Side-chain changes in a minibinder against a DUF3052 domain-containing protein

The starting design was a helical minibinder of 92 residues, set against a largely acidic face of its target, a DUF3052 domain-containing protein. Every structure and binding effect described here was predicted by computation, not measured.

Target sequence: MGLEAGQVVQELGWDDDVDESLREGIMDAIDADLVEDPVEAVDAVVLWWRDEDGDVADGLVDALRDLSRSGHIWLLTPKVGRDGHVGPTDIAEGAVTAGLTLANVANVSSHWQAQKVVRPKAGRR

Starting design: SLAAMTRGMSPEEAAEYAVRRWAARQEARGRPWDVHFPIYLYEVKIRLRREYLAAAEAAGGEEGEEEAEESRRLIRIYELIIRELERIRALV

Predicted starting complex, target first:
Amino acid sequence: MGLEAGQVVQELGWDDDVDESLREGIMDAIDADLVEDPVEAVDAVVLWWRDEDGDVADGLVDALRDLSRSGHIWLLTPKVGRDGHVGPTDIAEGAVTAGLTLANVANVSSHWQAQKVVRPKAGRR
Amino acid sequence: SLAAMTRGMSPEEAAEYAVRRWAARQEARGRPWDVHFPIYLYEVKIRLRREYLAAAEAAGGEEGEEEAEESRRLIRIYELIIRELERIRALV
């Protein structure tokens, strides 16, 4: 996932179904706790999202509120076969609706897909 | 997805449910009730669904009809959500 020490990472959408090992790994990598209610802009947002949480776009837009201009989102959705699975079409539609671009996927959890979501590059018409 | 969460509801029930969920999320996170941004987002969703509806109608057949019906339902729900959010804004 490319997260490093000194970065401030917000966590949204936490519930008792999250991958605790992945959470702990992220906190170890950044050498800090995840932040729920930041006082300053954050470098990344980790967003846990299930199909029953609503439309992906709504979650992505919520993630943008405290995100720094150069920051990115890690969208975490249950994999196929898991309760709350979010399909690739819904993820793509959510990104388009929110005005965002899908970047790389990371394989870091057996239960959750990690999709990087970024702002589009400046200079496009 | 809103479609899955509202399956079996009338469009009016679905819109009320969606607005309640949005409001609860704002309150749970201590954020102000700013309806301008969600109204804009639902307008974008309607534009996208109109494109899907047109494509589904052009494709035809049983699958095209099913997709068209889903798109029409979602458009109606989104319109009702916007109407309710506009009513909330007018109360302030």
């Amino acid at each position: 996932m490319g997260l490093e020490a000194g970065q401030v990472v917000q966590e949204l959408g936490w519930d008792d179904d999250v991958d605790e090992s992945l959470r702990e790994g992220i906190m170890d990598a950044i050498d800090a706790d995840l932040v729920e209610d930041p006082v300053e802009a954050v470098d990344a947002v980790v967003l846990w999202w299930r199909d029953e949480d609503g439309d992906v776009a709504d979650g992505l837009v919520d993630a943008l509120r405290d995100l720094s201009r150069s920051g990115h989102i890690w969208l975490l959705t249950p994999k196929v076969g898991r309760d709350g699975h979010v399909g690739p079409t819904d993820i793509a539609e959510g990104a388009v609706t929110a005005g965002l671009t899908l970047a790389n996927v990371a394989n870091v959890s057996s239960h959750w897909q990690a999709q990087k979501v970024v702002r589009p590059k400046a200079g496009r018409r | 997805s809103l479609a899955a969460m509202t399956r079996g509801m009338s469009p009016e029930e679905a819109a009320e449910y969606a607005v309640r969920r949005w409001a609860a999320r704002q309150e749970a996170r201590g954020r102000p009730w700013d309806v301008h941004f969600p109204i804009y987002l639902y307008e974008v969703k309607i534009r996208l669904r109109r494109e899907y509806l047109a494509a589904a109608e052009a494709a035809g057949g049983e699958e095209g009809e099913e997709e068209a019906e889903e798109s029409r339902r979602l458009i109606r729900i989104y319109e009702l959500i916007i109407r309710e959010l506009e009513r909330i804004r007018a109360l302030v």

The binder's N-terminus made backbone hydrogen bonds to target Asp51, Gly54 and Asp55. Its Arg29, Arg31, Lys45 and Arg49 formed salt bridges with target carboxylates, while its third helix laid Phe37, Leu41, Val44 and Leu48 across a patch that included target Val61, Glu93 and Thr97. Each step below was compared with the best design up to that point, called the reference. Residues belong to the binder unless marked as the target's.

Step 1. Tyr52→Phe, in helix 3, moved predicted binding sharply downward. The tyrosine had only grazed target Glu93, yet without its hydroxyl the binder could not be placed reliably. So faint a contact does not explain the loss, and the starting design remained the reference.

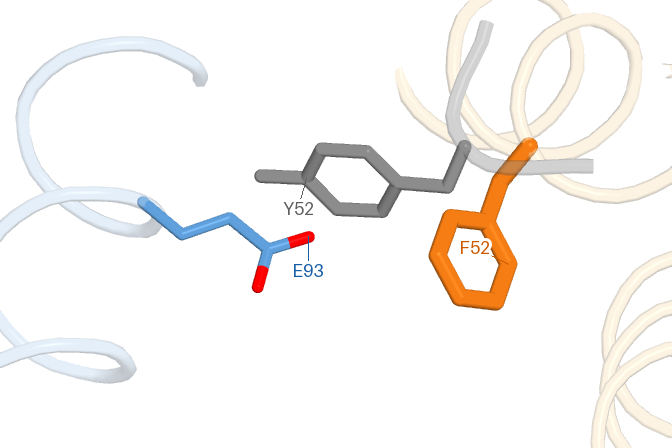
Tyr52→Phe beside target Glu93, with the old side chain gray, the new one orange and the target residue blue. Dashes in these pictures mark polar contacts in a single prediction; the description keeps to bonds found in a majority of the models.

Step 2. Introduced into helix 2, Arg29→Lys gave a severely compromised predicted affinity. Arginine had rested against target Leu12 and paired with target Asp62, whereas the variant had no dependable pose. Lysine kept the charge, so arginine's reach or its broad guanidinium group probably mattered. Arg29 stayed.

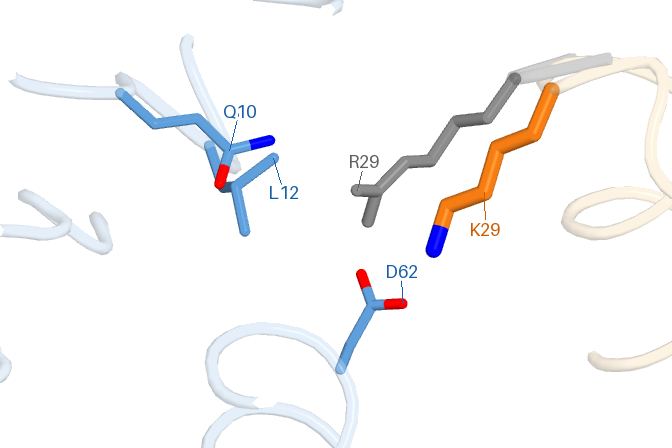
Arg29→Lys laid onto the earlier design's pose, with target Gln10, Leu12 and Asp62.

Step 3. When Leu2→Phe was applied in helix 1, binding was expected to weaken greatly. Leu2 had hydrogen-bonded to target Asp55 through its backbone, and the variant's placement was uncertain. Phenylalanine offers the same backbone, so its ring may have disturbed the seating of the N-terminus. The change was dropped.

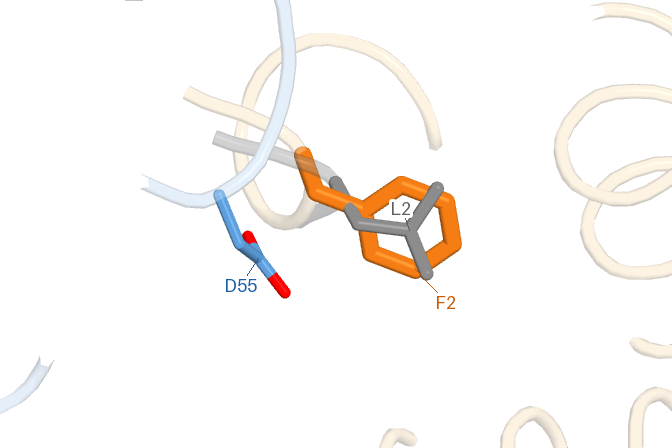
Leu2→Phe overlaid on the earlier pose, with target Asp55.

Step 4. Once Gln26→Glu was in place in helix 2, the binder was predicted to bind more tightly. Both residues only brushed target Arg65. Elsewhere, Arg29 came close to that same arginine, and Leu41 lost its packing against target Asp58. A negative charge may have suited this locally positive spot even without a steady salt bridge. This variant became the reference.

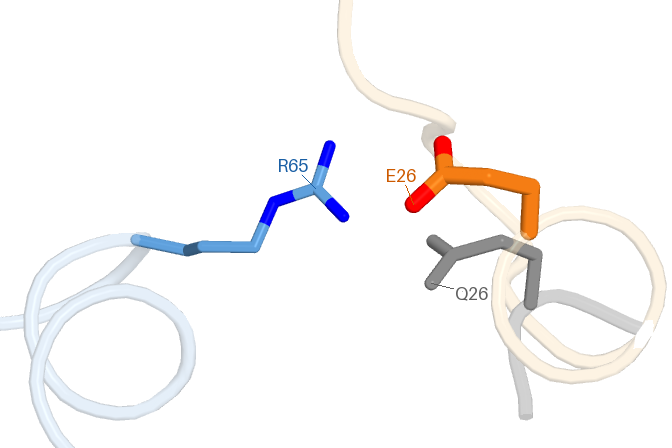
Gln26→Glu near target Arg65.

Step 5. In the Leu48→Ile variant, the binder's computed hold on the target was about the same. Leucine, in helix 3, had lain against target Glu93, and isoleucine reached target Thr97 as well. The two similarly sized hydrophobic residues appeared interchangeable, and leucine was kept.

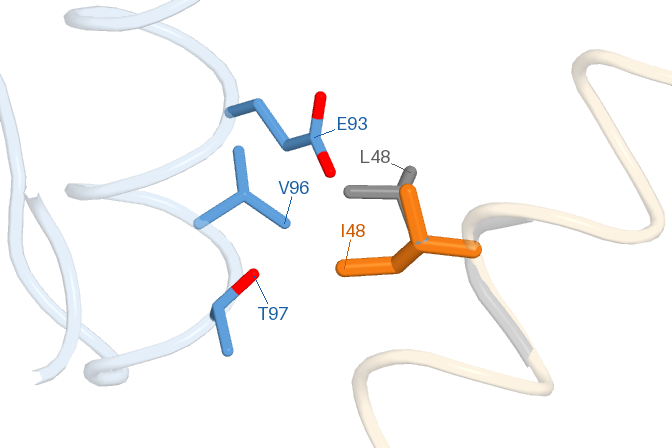
Leu48→Ile with target Glu93, Val96 and Thr97.

Step 6. Glu26→Asp seemed to diminish predicted affinity. Aspartate formed a salt bridge with target Arg65, which glutamate had scarcely reached, so the contacts alone do not account for the result. The shorter side chain may have carried a cost, since aspartate suits a helix less well. Glu26 remained.

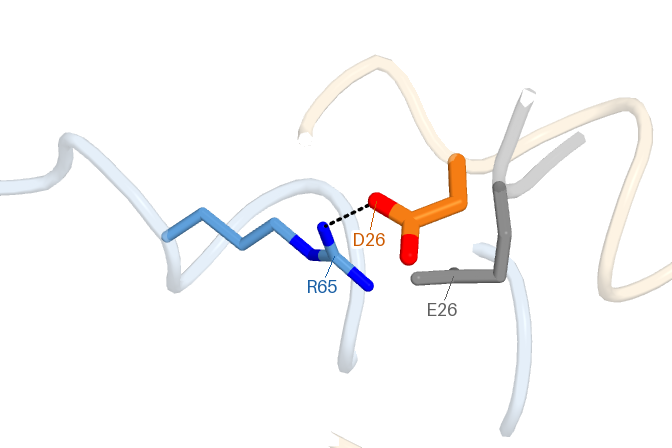
Glu26→Asp beside target Arg65.

Step 7. Per the model, binding after Arg25→Glu moved neither up nor down appreciably. This helix 2 arginine had made only glancing contact with target Asp58, and glutamate made no lasting contact. Tolerance of a charge reversal suggested a peripheral position. The reference kept Arg25.

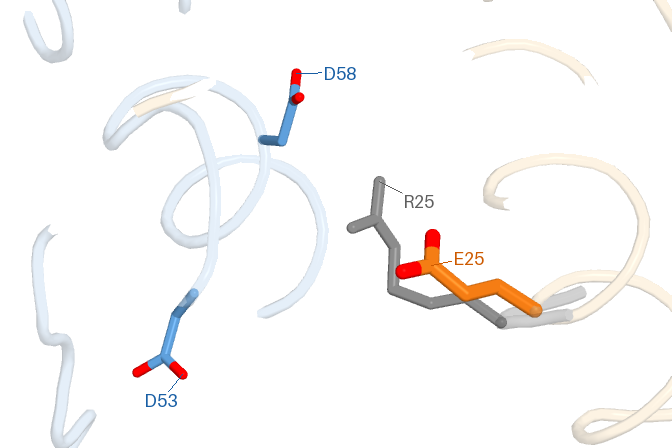
Arg25→Glu with target Asp53 and Asp58.

Step 8. Introduced into the binder, Glu26→Met gave a much poorer computed affinity. The light contact with target Arg65 disappeared, although Arg31 now packed against that residue. Methionine is long but uncharged, which again pointed to the value of a carboxylate here. The change was discarded.

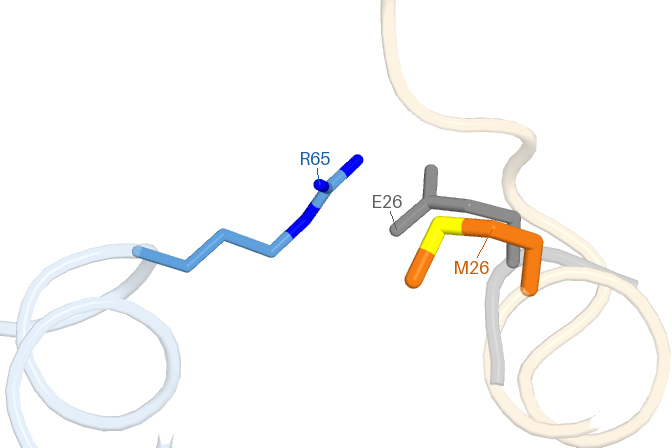
Glu26→Met with target Arg65.

Step 9. When Tyr42→Leu was applied in helix 3, binding was expected to persist essentially unchanged. Neither side chain engaged the target steadily, which probably explained the tolerance. A hydrogen bond appeared between Tyr78 and target Asp55 without evident net benefit, and Tyr42 was retained.

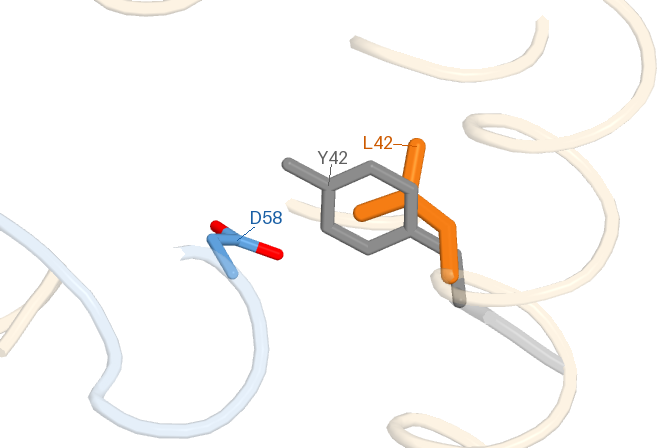
Tyr42→Leu with target Asp58.

Step 10. Once Leu41→Arg was in place in helix 3, the binder was predicted to bind far more loosely. Leucine had covered target Val61 and Thr97, and with arginine no trustworthy arrangement emerged. Even on an acidic target, this small, mostly nonpolar patch was probably a poor place to bury a long, charged side chain. Leu41 stayed.

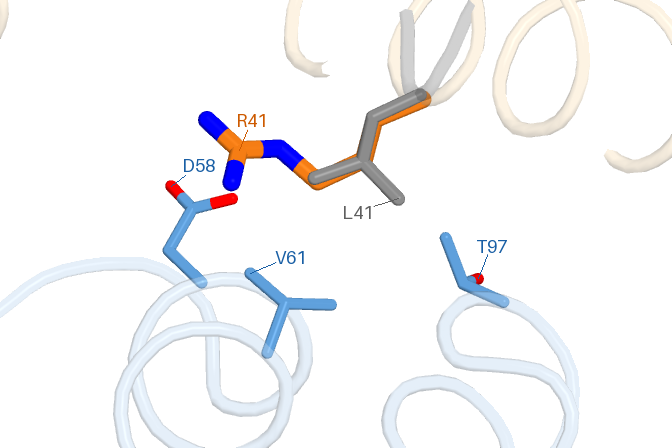
Leu41→Arg laid onto the earlier pose, with target Asp58, Val61 and Thr97.

Step 11. In the Met5→Phe variant, the modelled hold on the target was much weaker. Methionine, in helix 1, had fitted against target Glu52 and Gly54, while the variant could not be positioned with confidence. A flexible chain may have followed that surface better than a rigid ring could. Met5 was kept.

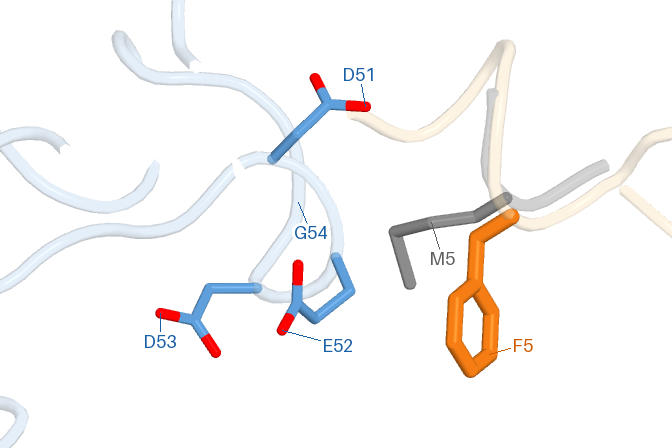
Met5→Phe with target Asp51, Glu52, Asp53 and Gly54.

Step 12. Arg31→Phe, in the loop between helices 2 and 3, appeared to lower computed affinity. Arg31 had made a salt bridge with target Asp66 and a backbone hydrogen bond to target Arg65. Phenylalanine held no stable contact, and losing those polar links was the likely cost. The reference stood.

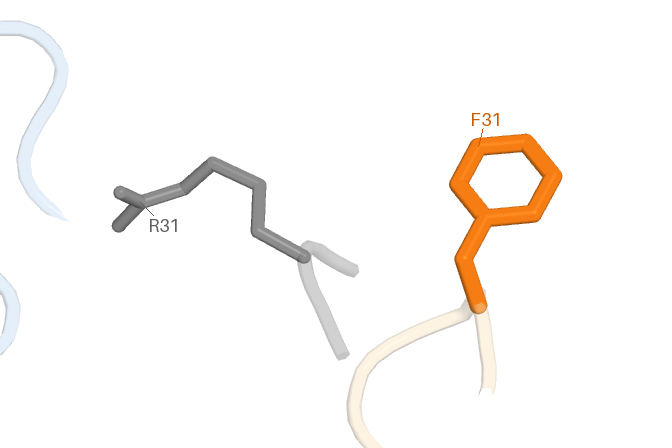
Arg31→Phe with the old binder laid onto the new pose and no target residue close enough to draw.

Step 13. Per the model, Leu48→Met moved binding downward. Methionine extended leucine's contact with target Glu93 to target Val96 and Thr97, so wider contact was no guarantee of improvement. Since isoleucine had been tolerated, the site may have preferred a compact, branched side chain to a flexible one. Leu48 remained.

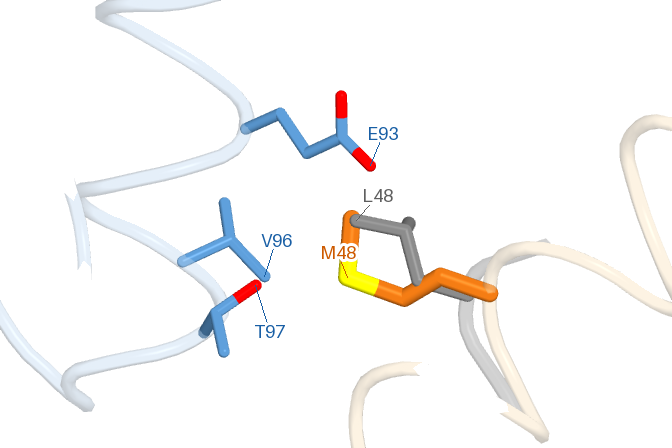
Leu48→Met with target Glu93, Val96 and Thr97.

Step 14. Introduced into the loop, Arg31→Leu gave a greatly reduced predicted affinity. Leucine leaned on target Arg65 but lost both the backbone hydrogen bond to it and the salt bridge with target Asp66. Together with step 12, this suggested that hydrophobic bulk could not replace arginine's polar interactions. Arg31 was retained.

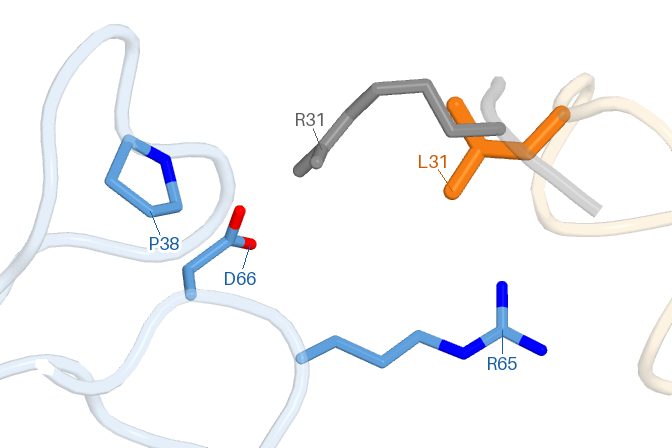
Arg31→Leu with target Pro38, Arg65 and Asp66.

Step 15. When Lys45→Ile was applied in helix 3, binding was expected to weaken drastically. Lysine had bridged target Asp55 and Asp58 while lying against target Thr97, and the variant found no convincing pose. Isoleucine presumably left those neighbouring carboxylates without their shared positive partner. Lys45 stayed.

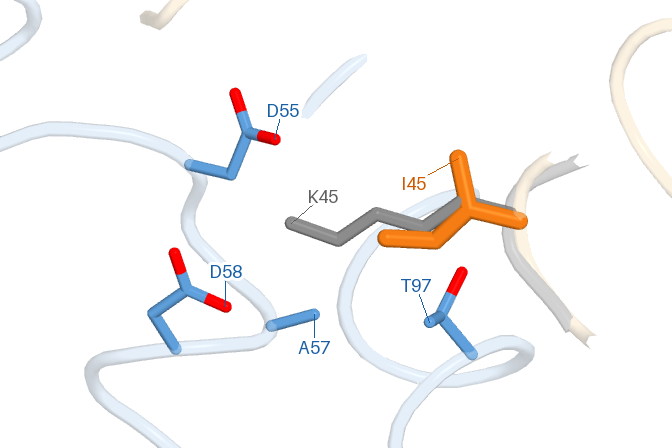
Lys45→Ile overlaid on the earlier pose, with target Asp55, Ala57, Asp58 and Thr97.

Step 16. Once Phe37→Gln was in place in helix 3, the binder was predicted to bind more tightly. Glutamine preserved the packing against target Val61, and Leu41 gained contact with target Ala57 and Asp58. Removing the bulky ring may have let the helix settle closer. The new reference carried both Glu26 and Gln37.

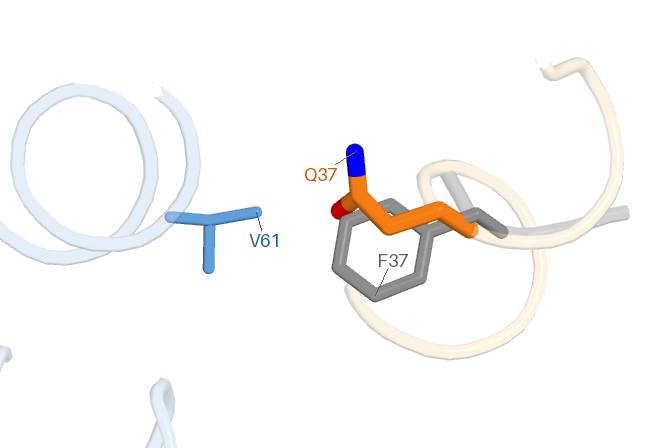
Phe37→Gln beside target Val61.

Step 17. In the Glu26→Asn variant, the binder's computed hold was weaker. In the current reference, Glu26 formed a salt bridge with target Arg65, whereas the shorter, neutral asparagine made no persistent contact. All the variants at this position were consistent with a preference for both negative charge and glutamate's length. Glu26 was kept.

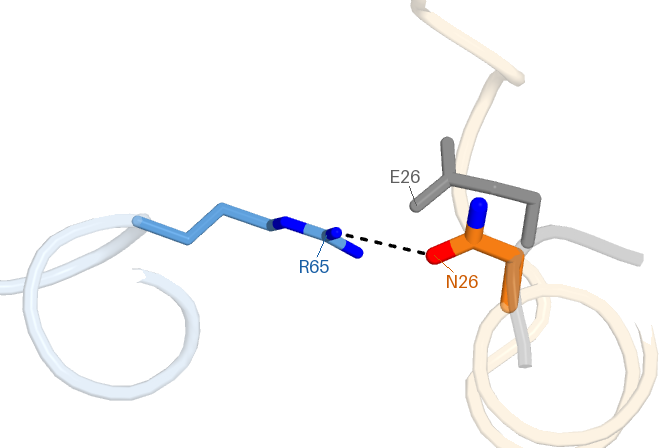
Glu26→Asn with target Arg65.

Step 18. Ala4→Arg, in helix 1, seemed to enhance predicted affinity. Alanine had hardly reached target Asp51, while arginine formed salt bridges with both target Asp51 and Asp90. These apparently outweighed the loss of a hydrogen bond from Ser1 to target Asp51. The change was carried forward.

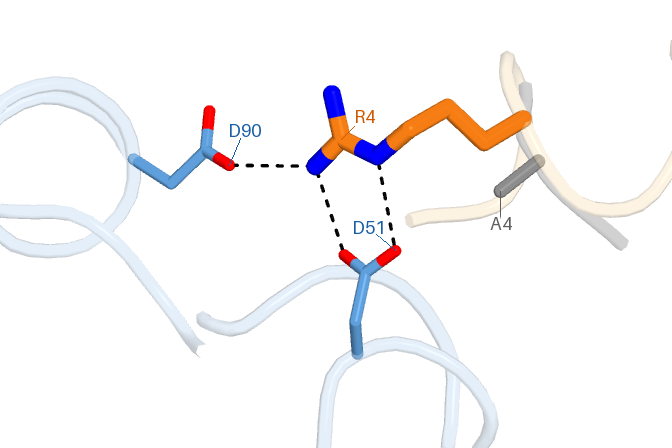
Ala4→Arg with target Asp51 and Asp90.

The best design overall combined Ala4→Arg, Gln26→Glu and Phe37→Gln. It was predicted to bind far better than the starting design, and its interface was modelled with confidence.

Final design: SLARMTRGMSPEEAAEYAVRRWAAREEARGRPWDVHQPIYLYEVKIRLRREYLAAAEAAGGEEGEEEAEESRRLIRIYELIIRELERIRALV

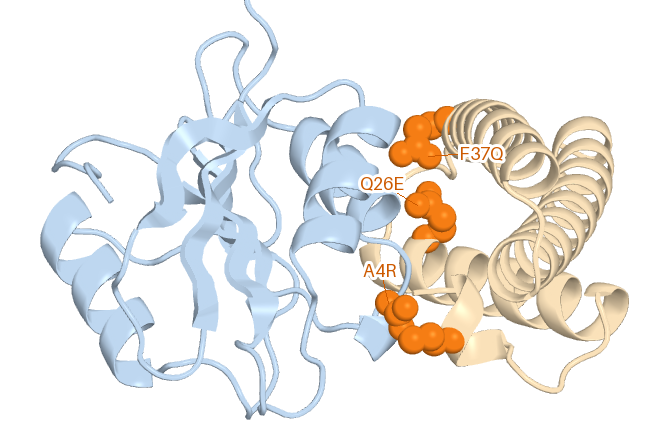
The final complex, with the target pale blue, the binder pale orange and the side chains that differ from the start as orange spheres.

For this target, the predictions favored long, positively charged side chains facing its carboxylates: Arg4 at target Asp51 and Asp90, Arg29 at target Asp62, Arg31 at target Asp37 and Asp66, and Lys45 at target Asp55 and Asp58. Opposite target Arg65, they favored the reverse charge, supplied by Glu26. Arg21, Val44 and Arg49 also belonged to the interface but were never varied.

Among these charges, the predictions favored packing by side chains of moderate size: Leu41 over target Val61 and Thr97, Gln37 beside it, leucine or isoleucine at position 48, and Leu2 and Met5 by the hydrogen-bonded N-terminus. Positions 25 and 42 each tolerated the one change tried. The predictions argued against phenylalanine at positions 2, 5, 37 and 52, arginine at 41, lysine at 29, methionine at 48, shorter or neutral residues at 26, and hydrophobic replacements for the salt-bridging residues at 31 and 45.